Engineer: The target is a DUF4313 domain-containing protein from the Terrabacteria group.

Target sequence: MKESIGNFKGDNLYLTVASYQNNKRIYVGVDTEEESYADLTINLTDLMIPDEDYIFVNGDMTRDLRNFLEEKGIISESIETYQYNMGKYDMVQVDFDLLKQYDPDGFKDFKETKSKDMEI

Starting minibinder: MKFIEFVKLDDGSTVPKEFLVQKFSDIYERIENGESSMEELGVSEEDFRLLKKMYRLYNNGVKLFRILRELARRLLQ

The predicted pose of the binder on its target:
């Protein structure tokens, strides 16, 4: 059972770490015990990232939830804001040590996916 | 034609990834839409949470191999 990142508005929250199929970039989602709550990341494949621990914040992230994740140290403050299509997206850095702490199995899969072929 | 990806199950057998995605998505949708009950389909509350999670990850274009293997273990036994 995964460790909770804390209580947010009465719900214990959990992280889901995985990788995007098309470019192997990190996916991070936020869940309650019962259901999906929000996707933290968005895969803006046309925009480059400086390193694997940079992500674009999903536009559906509320300010309150984002502040909560920043206070926990899971994400940094905005590094840069990009205009893309019809929206604006902040780039932030995620803390890989905390992702590993909160979803060790998902983080392991993400790392193994980098440069690794699928099992036959 | 696209490459066929496979999921390796705990017993060593392999199943096409897209078959599992389609099967589990259908089960999730039937329950969510009220077309079938969880009891009727033999789906526990924990199984349904995993189905919902798989469905979300699939819609986000995220790799599914571990969750598909777990769902297969639970539901295809």
């Amino acid at each position: 059972m995964k460790e909770s990142i804390g209580n947010f508005k009465g719900d214990n929250l959990y992280l889901t770490v995985a990788s995007y199929q098309n470019n192997k970039r990190i996916y991070v989602g936020v869940d309650t015990e019962e259901e999906s709550y929000a996707d933290l990341t968005i895969n803006l494949t046309d925009l480059m990232i400086p390193d694997e621990d940079y992500i674009f914040v999903n536009g559906d992230m509320t300010r309150d939830l984002r502040n909560f994740l920043e206070e926990k140290g899971i994400i940094s403050e905005s590094i840069e804001t990009y205009q893309y299509n019809m929206g604006k997206y902040d780039m932030v850095q995620v803390d890989f040590d905390l992702l590993k702490q909160y979803d060790p199995d998902g983080f392991k899969d993400f790392k193994e996916t980098k440069s690794k072929d699928m099992e036959i | 034609m696209k490459f066929i990806e496979f999921v390796k199950l705990d017993d060593g057998s392999t199943v096409p990834k897209e078959f599992l995605v389609q099967k589990f998505s259908d089960i999730y949708e039937r329950i969510e839409n009220g077309e079938s009950s969880m009891e009727e389909l033999g789906v526990s509350e924990e199984d349904f949470r995993l189905l919902k999670k798989m469905y979300r990850l699939y819609n986000n274009g995220v790799k599914l191999f571990r969750i598909l293997r777990e769902l297969a273990r639970r539901l295809l036994q």

Analyst: All structures and effects here are computed predictions, with no binding measurements behind them.

Engineer: Binder K52 forms a salt bridge with target E35, while binder R66 bridges to target D109 and touches D105. Does K52->M + R66->K help, hurt or do nothing?

Analyst: It hurts predicted binding, so the starting design remains the parent, our best so far. No reliable pose emerges to show which change is responsible.

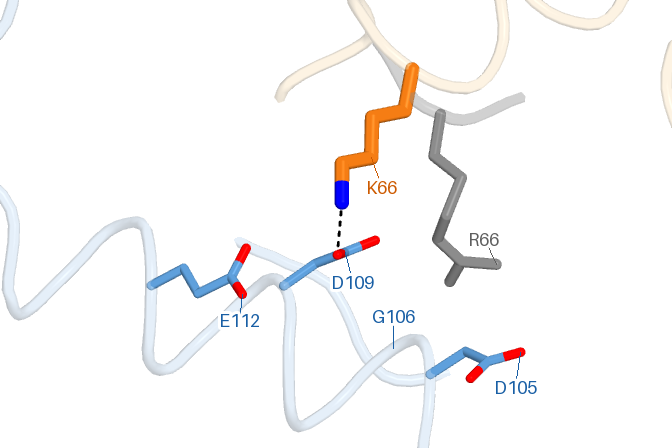
R66->K near target D105 and D109, with the old side chain gray, the new one orange and target residues blue. Here and below, any dashes link polar atoms that lie close in one sampled model; the description keeps to bonds found in a majority of the models.

Engineer: Binder R56 pairs with target D31 and D39 and hydrogen-bonds to target Y27 and S36. How do you rate K52->T + R56->I?

Analyst: Harmful, most likely, and the modelled placement is uncertain. Removing two positive charges may suit this acidic patch poorly.

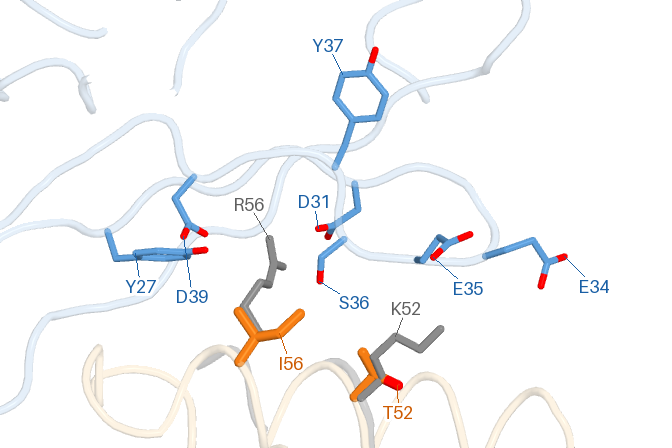
K52->T + R56->I laid onto the parent's pose, near target D31, E35 and D39.

Engineer: Binder K63 bonds backbone to backbone with target S19 and touches target Q21, K24 and T113. Would K63->L bind any differently?

Analyst: Yes, more strongly in the prediction, making it the parent. Leucine keeps the backbone bond and rests against target S19 and Q21, though binder E5 loses its hydrogen bond to Q21. Relieving repulsion from target K24 probably helps.

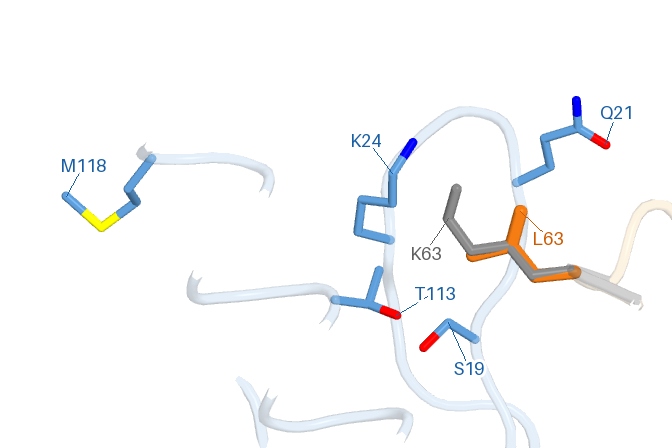
K63->L beside target S19, Q21 and K24.

Engineer: Binder G61, in the same loop, shares a backbone hydrogen bond with target Q21. Is the effect of G61->F positive, negative or null?

Analyst: Strongly negative for predicted affinity, with no dependable pose. The loop may need glycine's small size or unusual backbone angles.

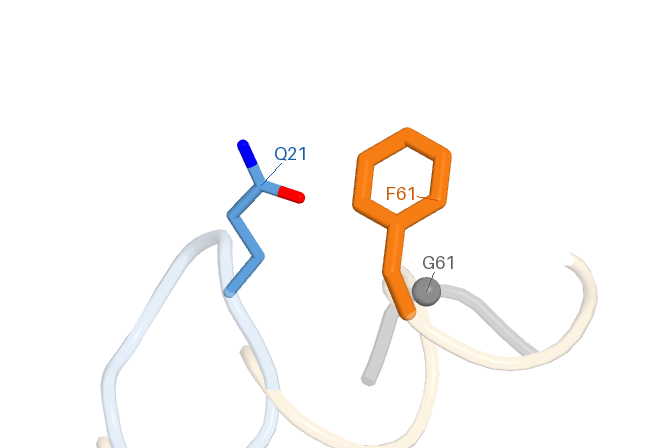
G61->F laid onto the parent's pose, beside target Q21.

Engineer: Binder L57 lies against target Y27, and binder R66 still pairs with target D109. Does L57->R + R66->H impair binding?

Analyst: Yes, predicted binding is impaired, and the new contacts are uncertain. A charge may fit badly where leucine met the aromatic ring, but either change could be responsible.

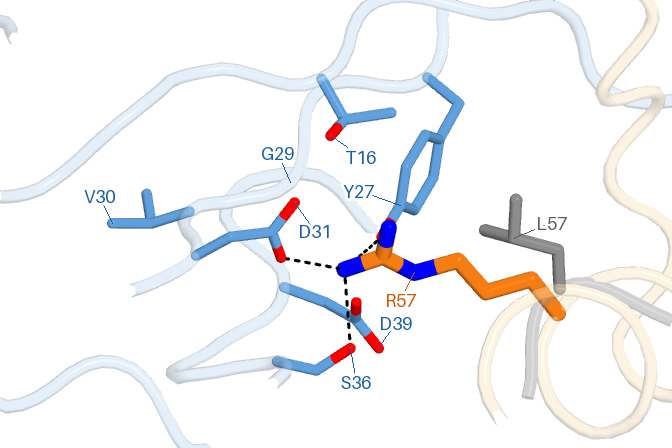
L57->R near target Y27 and D31.

Engineer: Binder E5 now only grazes target Q21, to which binder K17 hydrogen-bonds. Which binds more strongly, E5->M + K17->R or the parent?

Analyst: The parent, as modelled. Methionine packs against target Q21 and arginine keeps the hydrogen bond, so the contacts don't explain the decline.

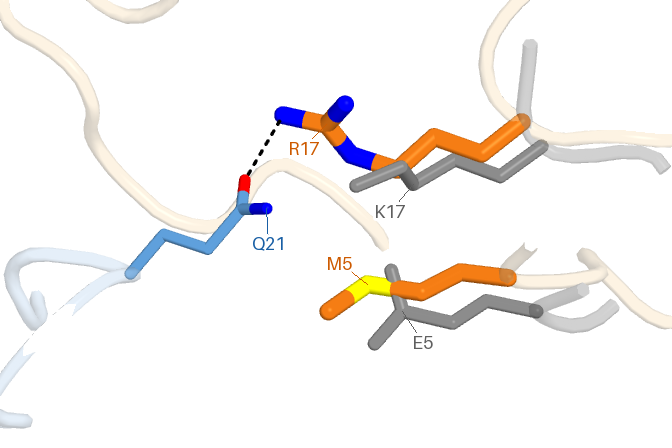
E5->M + K17->R around target Q21.

Engineer: Binder R56 engages target S36 and D39, while binder L57 meets target Y27. Does R56->F + L57->F help, hurt or neither?

Analyst: It hurts predicted binding badly, leaving no convincing pose. Phenylalanine cannot replace arginine's polar bonds, and two rings may crowd the site.

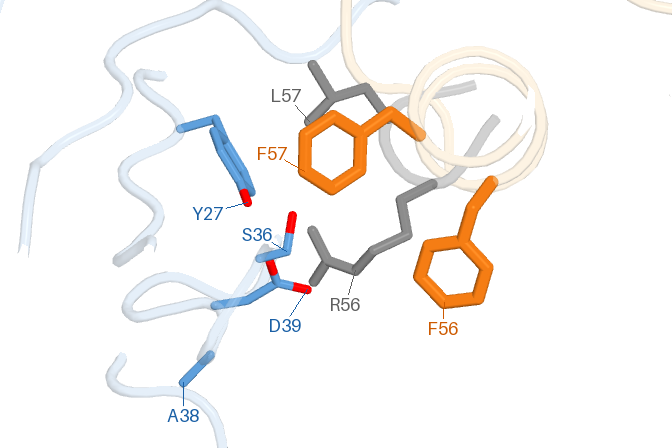
R56->F + L57->F near target Y27, S36 and D39.

Engineer: Binder R49 leans on target E34, and binder V62 on target Y20 and Y27. Your rating of R49->K + V62->Y?

Analyst: Very harmful, most likely, with the modelled placement unresolved. Tyrosine may be too large for valine's spot, though this step doesn't isolate it.

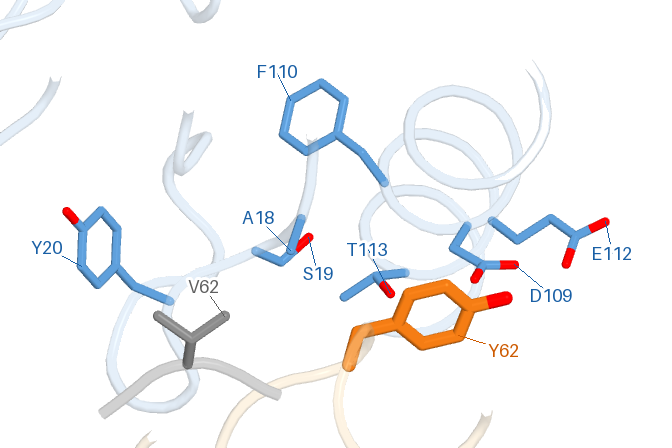
V62->Y laid onto the parent's pose, near target Y20 and F110.

Engineer: Binder N60 brushes target Y20 and D39, a helical turn from binder L57 on target Y27. Would L57->M + N60->H alter binding?

Analyst: Yes, it is expected to weaken. No trustworthy pose results, so a poorer fit around target Y27 is only a guess.

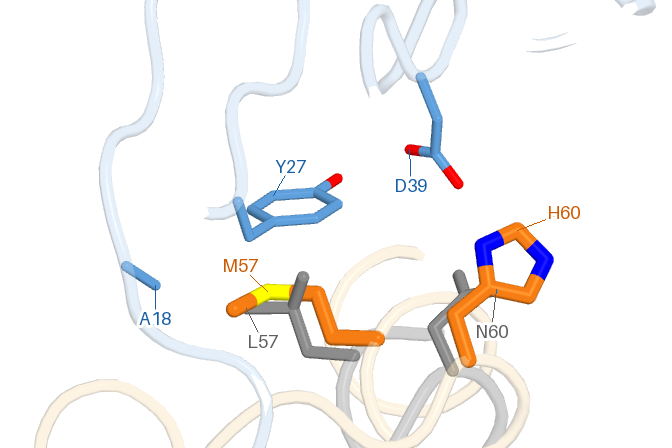
L57->M + N60->H near target A18, Y27 and D39.

Engineer: Binder V62 touches target Y20 and Y27, and binder L63 touches target S19 and Q21. Is V62->Q + L63->S positive, negative or null?

Analyst: Sharply negative in the prediction, and the binder cannot be placed reliably. Polar side chains plausibly undo the loop's hydrophobic packing.

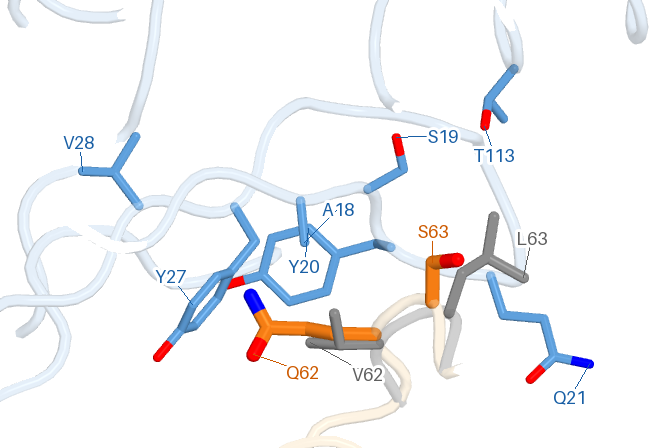
V62->Q + L63->S laid onto the parent's pose, near target S19, Y20 and Y27.

Engineer: Binder K17 hydrogen-bonds to target Q21, while binder E45 has no lasting target contact. Does K17->Y + E45->K impair binding?

Analyst: No, predicted binding improves, and both changes enter the parent. Tyrosine only skims target Q21 and lysine finds no steady partner, so contacts don't explain it. Added positive charge near an acidic surface might contribute.

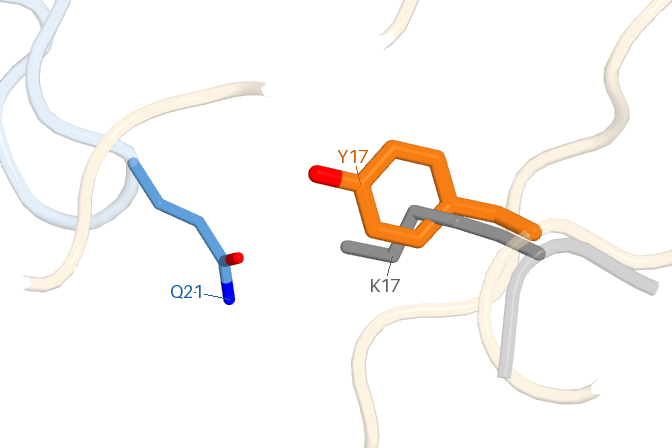
K17->Y beside target Q21.

Engineer: Binder M54, in the second helix, makes no consistent target contact. How does M54->A rank against the parent?

Analyst: The parent is predicted to bind more strongly. Alanine makes no consistent contact either, so methionine may matter by supporting the binder's own fold.

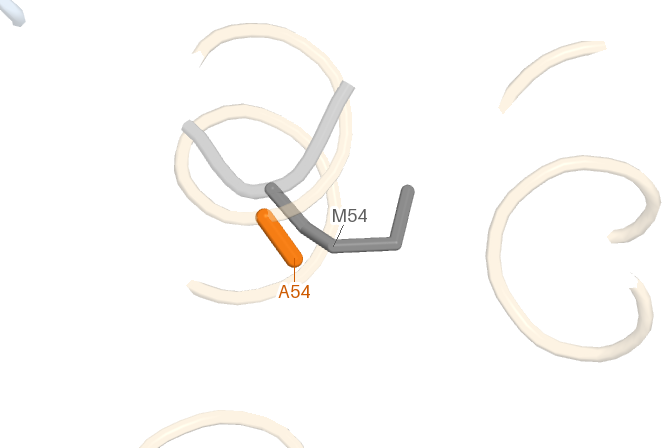
M54->A, with no target residue close enough to draw.

Engineer: Binder loop residue L64 has no steady target partner, while binder R66 contacts target D105 and D109. Does L64->V + R66->S help, hurt or neither?

Analyst: It helps greatly in the prediction and becomes the parent. Valine also lacks a partner, but serine's backbone hydrogen-bonds to target D109, and binder R69 takes over that salt bridge. Binder K52 loses its bridge to target E35, and binder R56 its packing against target S36. The third helix may sit better, though neither change alone can be credited.

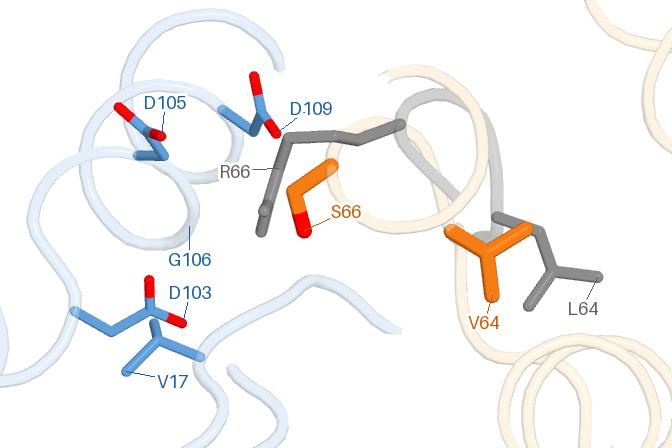
L64->V + R66->S near target V17, D105 and D109.

Engineer: Binder L57 still rests on target Y27, and binder N60 grazes target Y20. How would you rate L57->A + N60->S?

Analyst: Most likely very harmful, by the prediction. Serine still grazes target Y20, but alanine loses the ring contact, probably being too short. Binder R56 also loses its hydrogen bond to target S36.

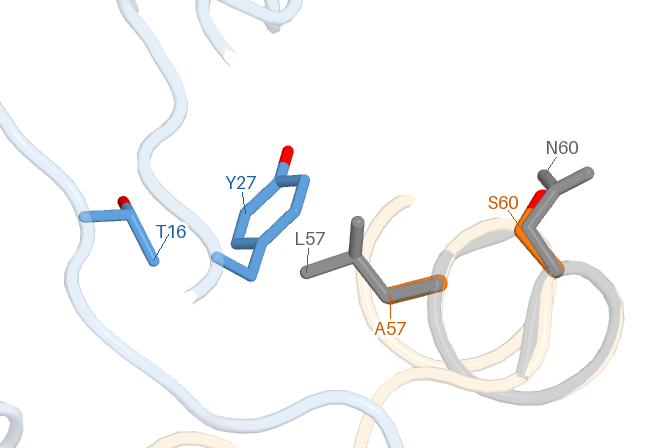
L57->A + N60->S near target T16 and Y27.

Engineer: Binder G61 bonds to target Q21's backbone, and binder R69 pairs with target D109. Would G61->S + R69->H bind differently?

Analyst: Yes, far more weakly as computed. Both interactions vanish, the pose shifts, and serine merely brushes target Y20. Binder K53 moves away from target K2's like charge, but losing two anchors presumably outweighs that.

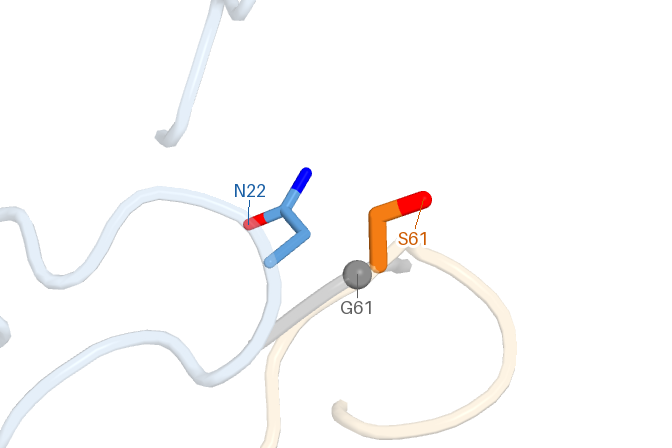
G61->S near target N22, with the parent laid onto the new pose.

Engineer: Binder K53, though near target K2, hydrogen-bonds to target T16 and bridges to D31. Is K53->L + R69->N positive, negative or null?

Analyst: Very negative for modelled affinity. Leucine scarcely reaches target T16, D31 and S36, and asparagine has no steady partner. Binder R49 gains a bond to target E33's backbone, and binder S66 adds contacts with target D105 and D109, apparently too little to replace the salt bridges.

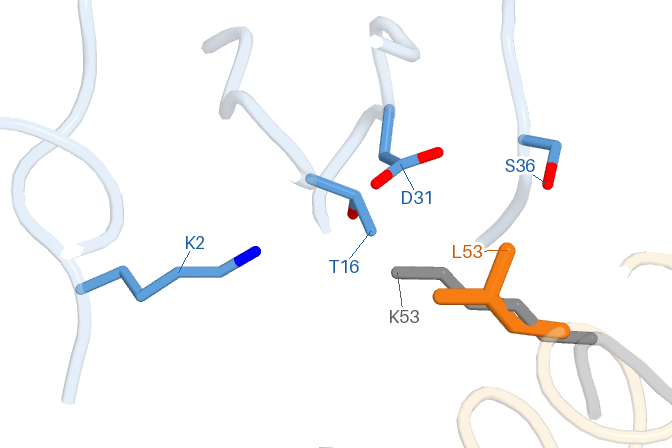
K53->L among target K2, T16, D31 and S36.

Engineer: Does R69->L alone, replacing target D109's partner, impair binding?

Analyst: Yes, predicted binding suffers. Leucine makes no lasting contact, and an added hydrogen bond from binder S66 to target D109 seems not to make up for the charge pair. The steeper losses in the previous two steps suggest G61->S and K53->L did harm too, although the replacements at 69 differed.

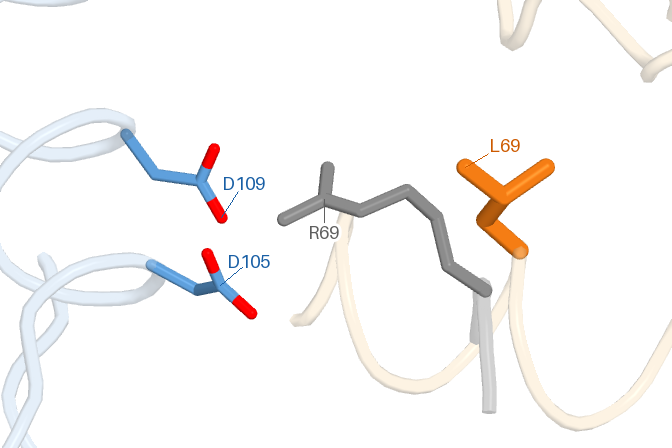
R69->L near target D105 and D109.

Engineer: Binder R56 holds target S36 and D39, and binder R69 holds target D109. Which binds more strongly, R56->P + R69->M or the parent?

Analyst: The parent, by a wide predicted margin. Neither new residue keeps a steady contact, and binder R49 leaves target E34, though binder S66 gains a bond to target D109. Beyond the lost salt bridges, proline may distort the second helix.

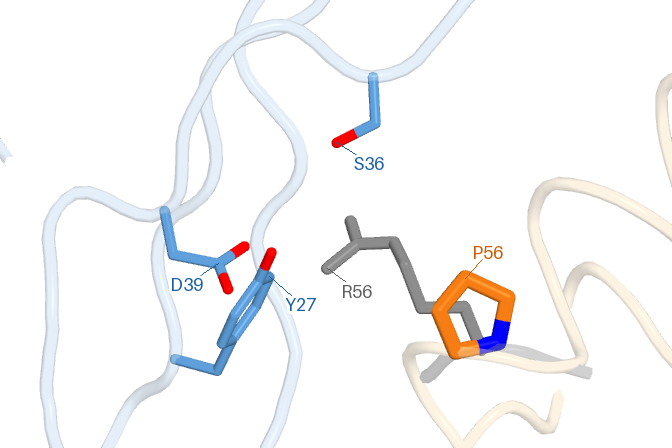
R56->P near target Y27, S36 and D39.

Engineer: Which design comes out best overall?

Analyst: The one carrying K17->Y + E45->K + K63->L + L64->V + R66->S. It is predicted to bind far better than the start, with a confidently modelled interface.

Its sequence: MKFIEFVKLDDGSTVPYEFLVQKFSDIYERIENGESSMEELGVSKEDFRLLKKMYRLYNNGVLVFSILRELARRLLQ

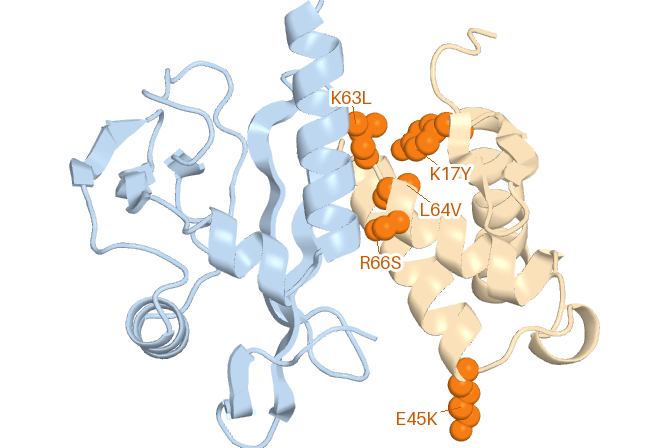
The whole final complex, with the target pale blue, the binder pale orange and changed side chains as orange spheres.

Engineer: What does this target want from a binder?

Analyst: The predictions favor positive side chains at binder positions 53, 56 and 69, facing target D31, D39 and D109 respectively. They favor modest hydrophobic ones at binder 57 and 62, against target Y27 and, for 62, Y20. In the binder's loop, G61 and L63 make backbone bonds to target Q21 and S19, with leucine avoiding a like charge beside target K24. Binder S66 is favored together with V64, as is Y17 with K45, and M54 seems worth keeping.

They disfavor bulk at binder 61 and losing the charge at 69. Less certainly, because the changes came in pairs, they also disfavor large or polar residues at 62, replacing L57, and uncharged residues at 53 or 56.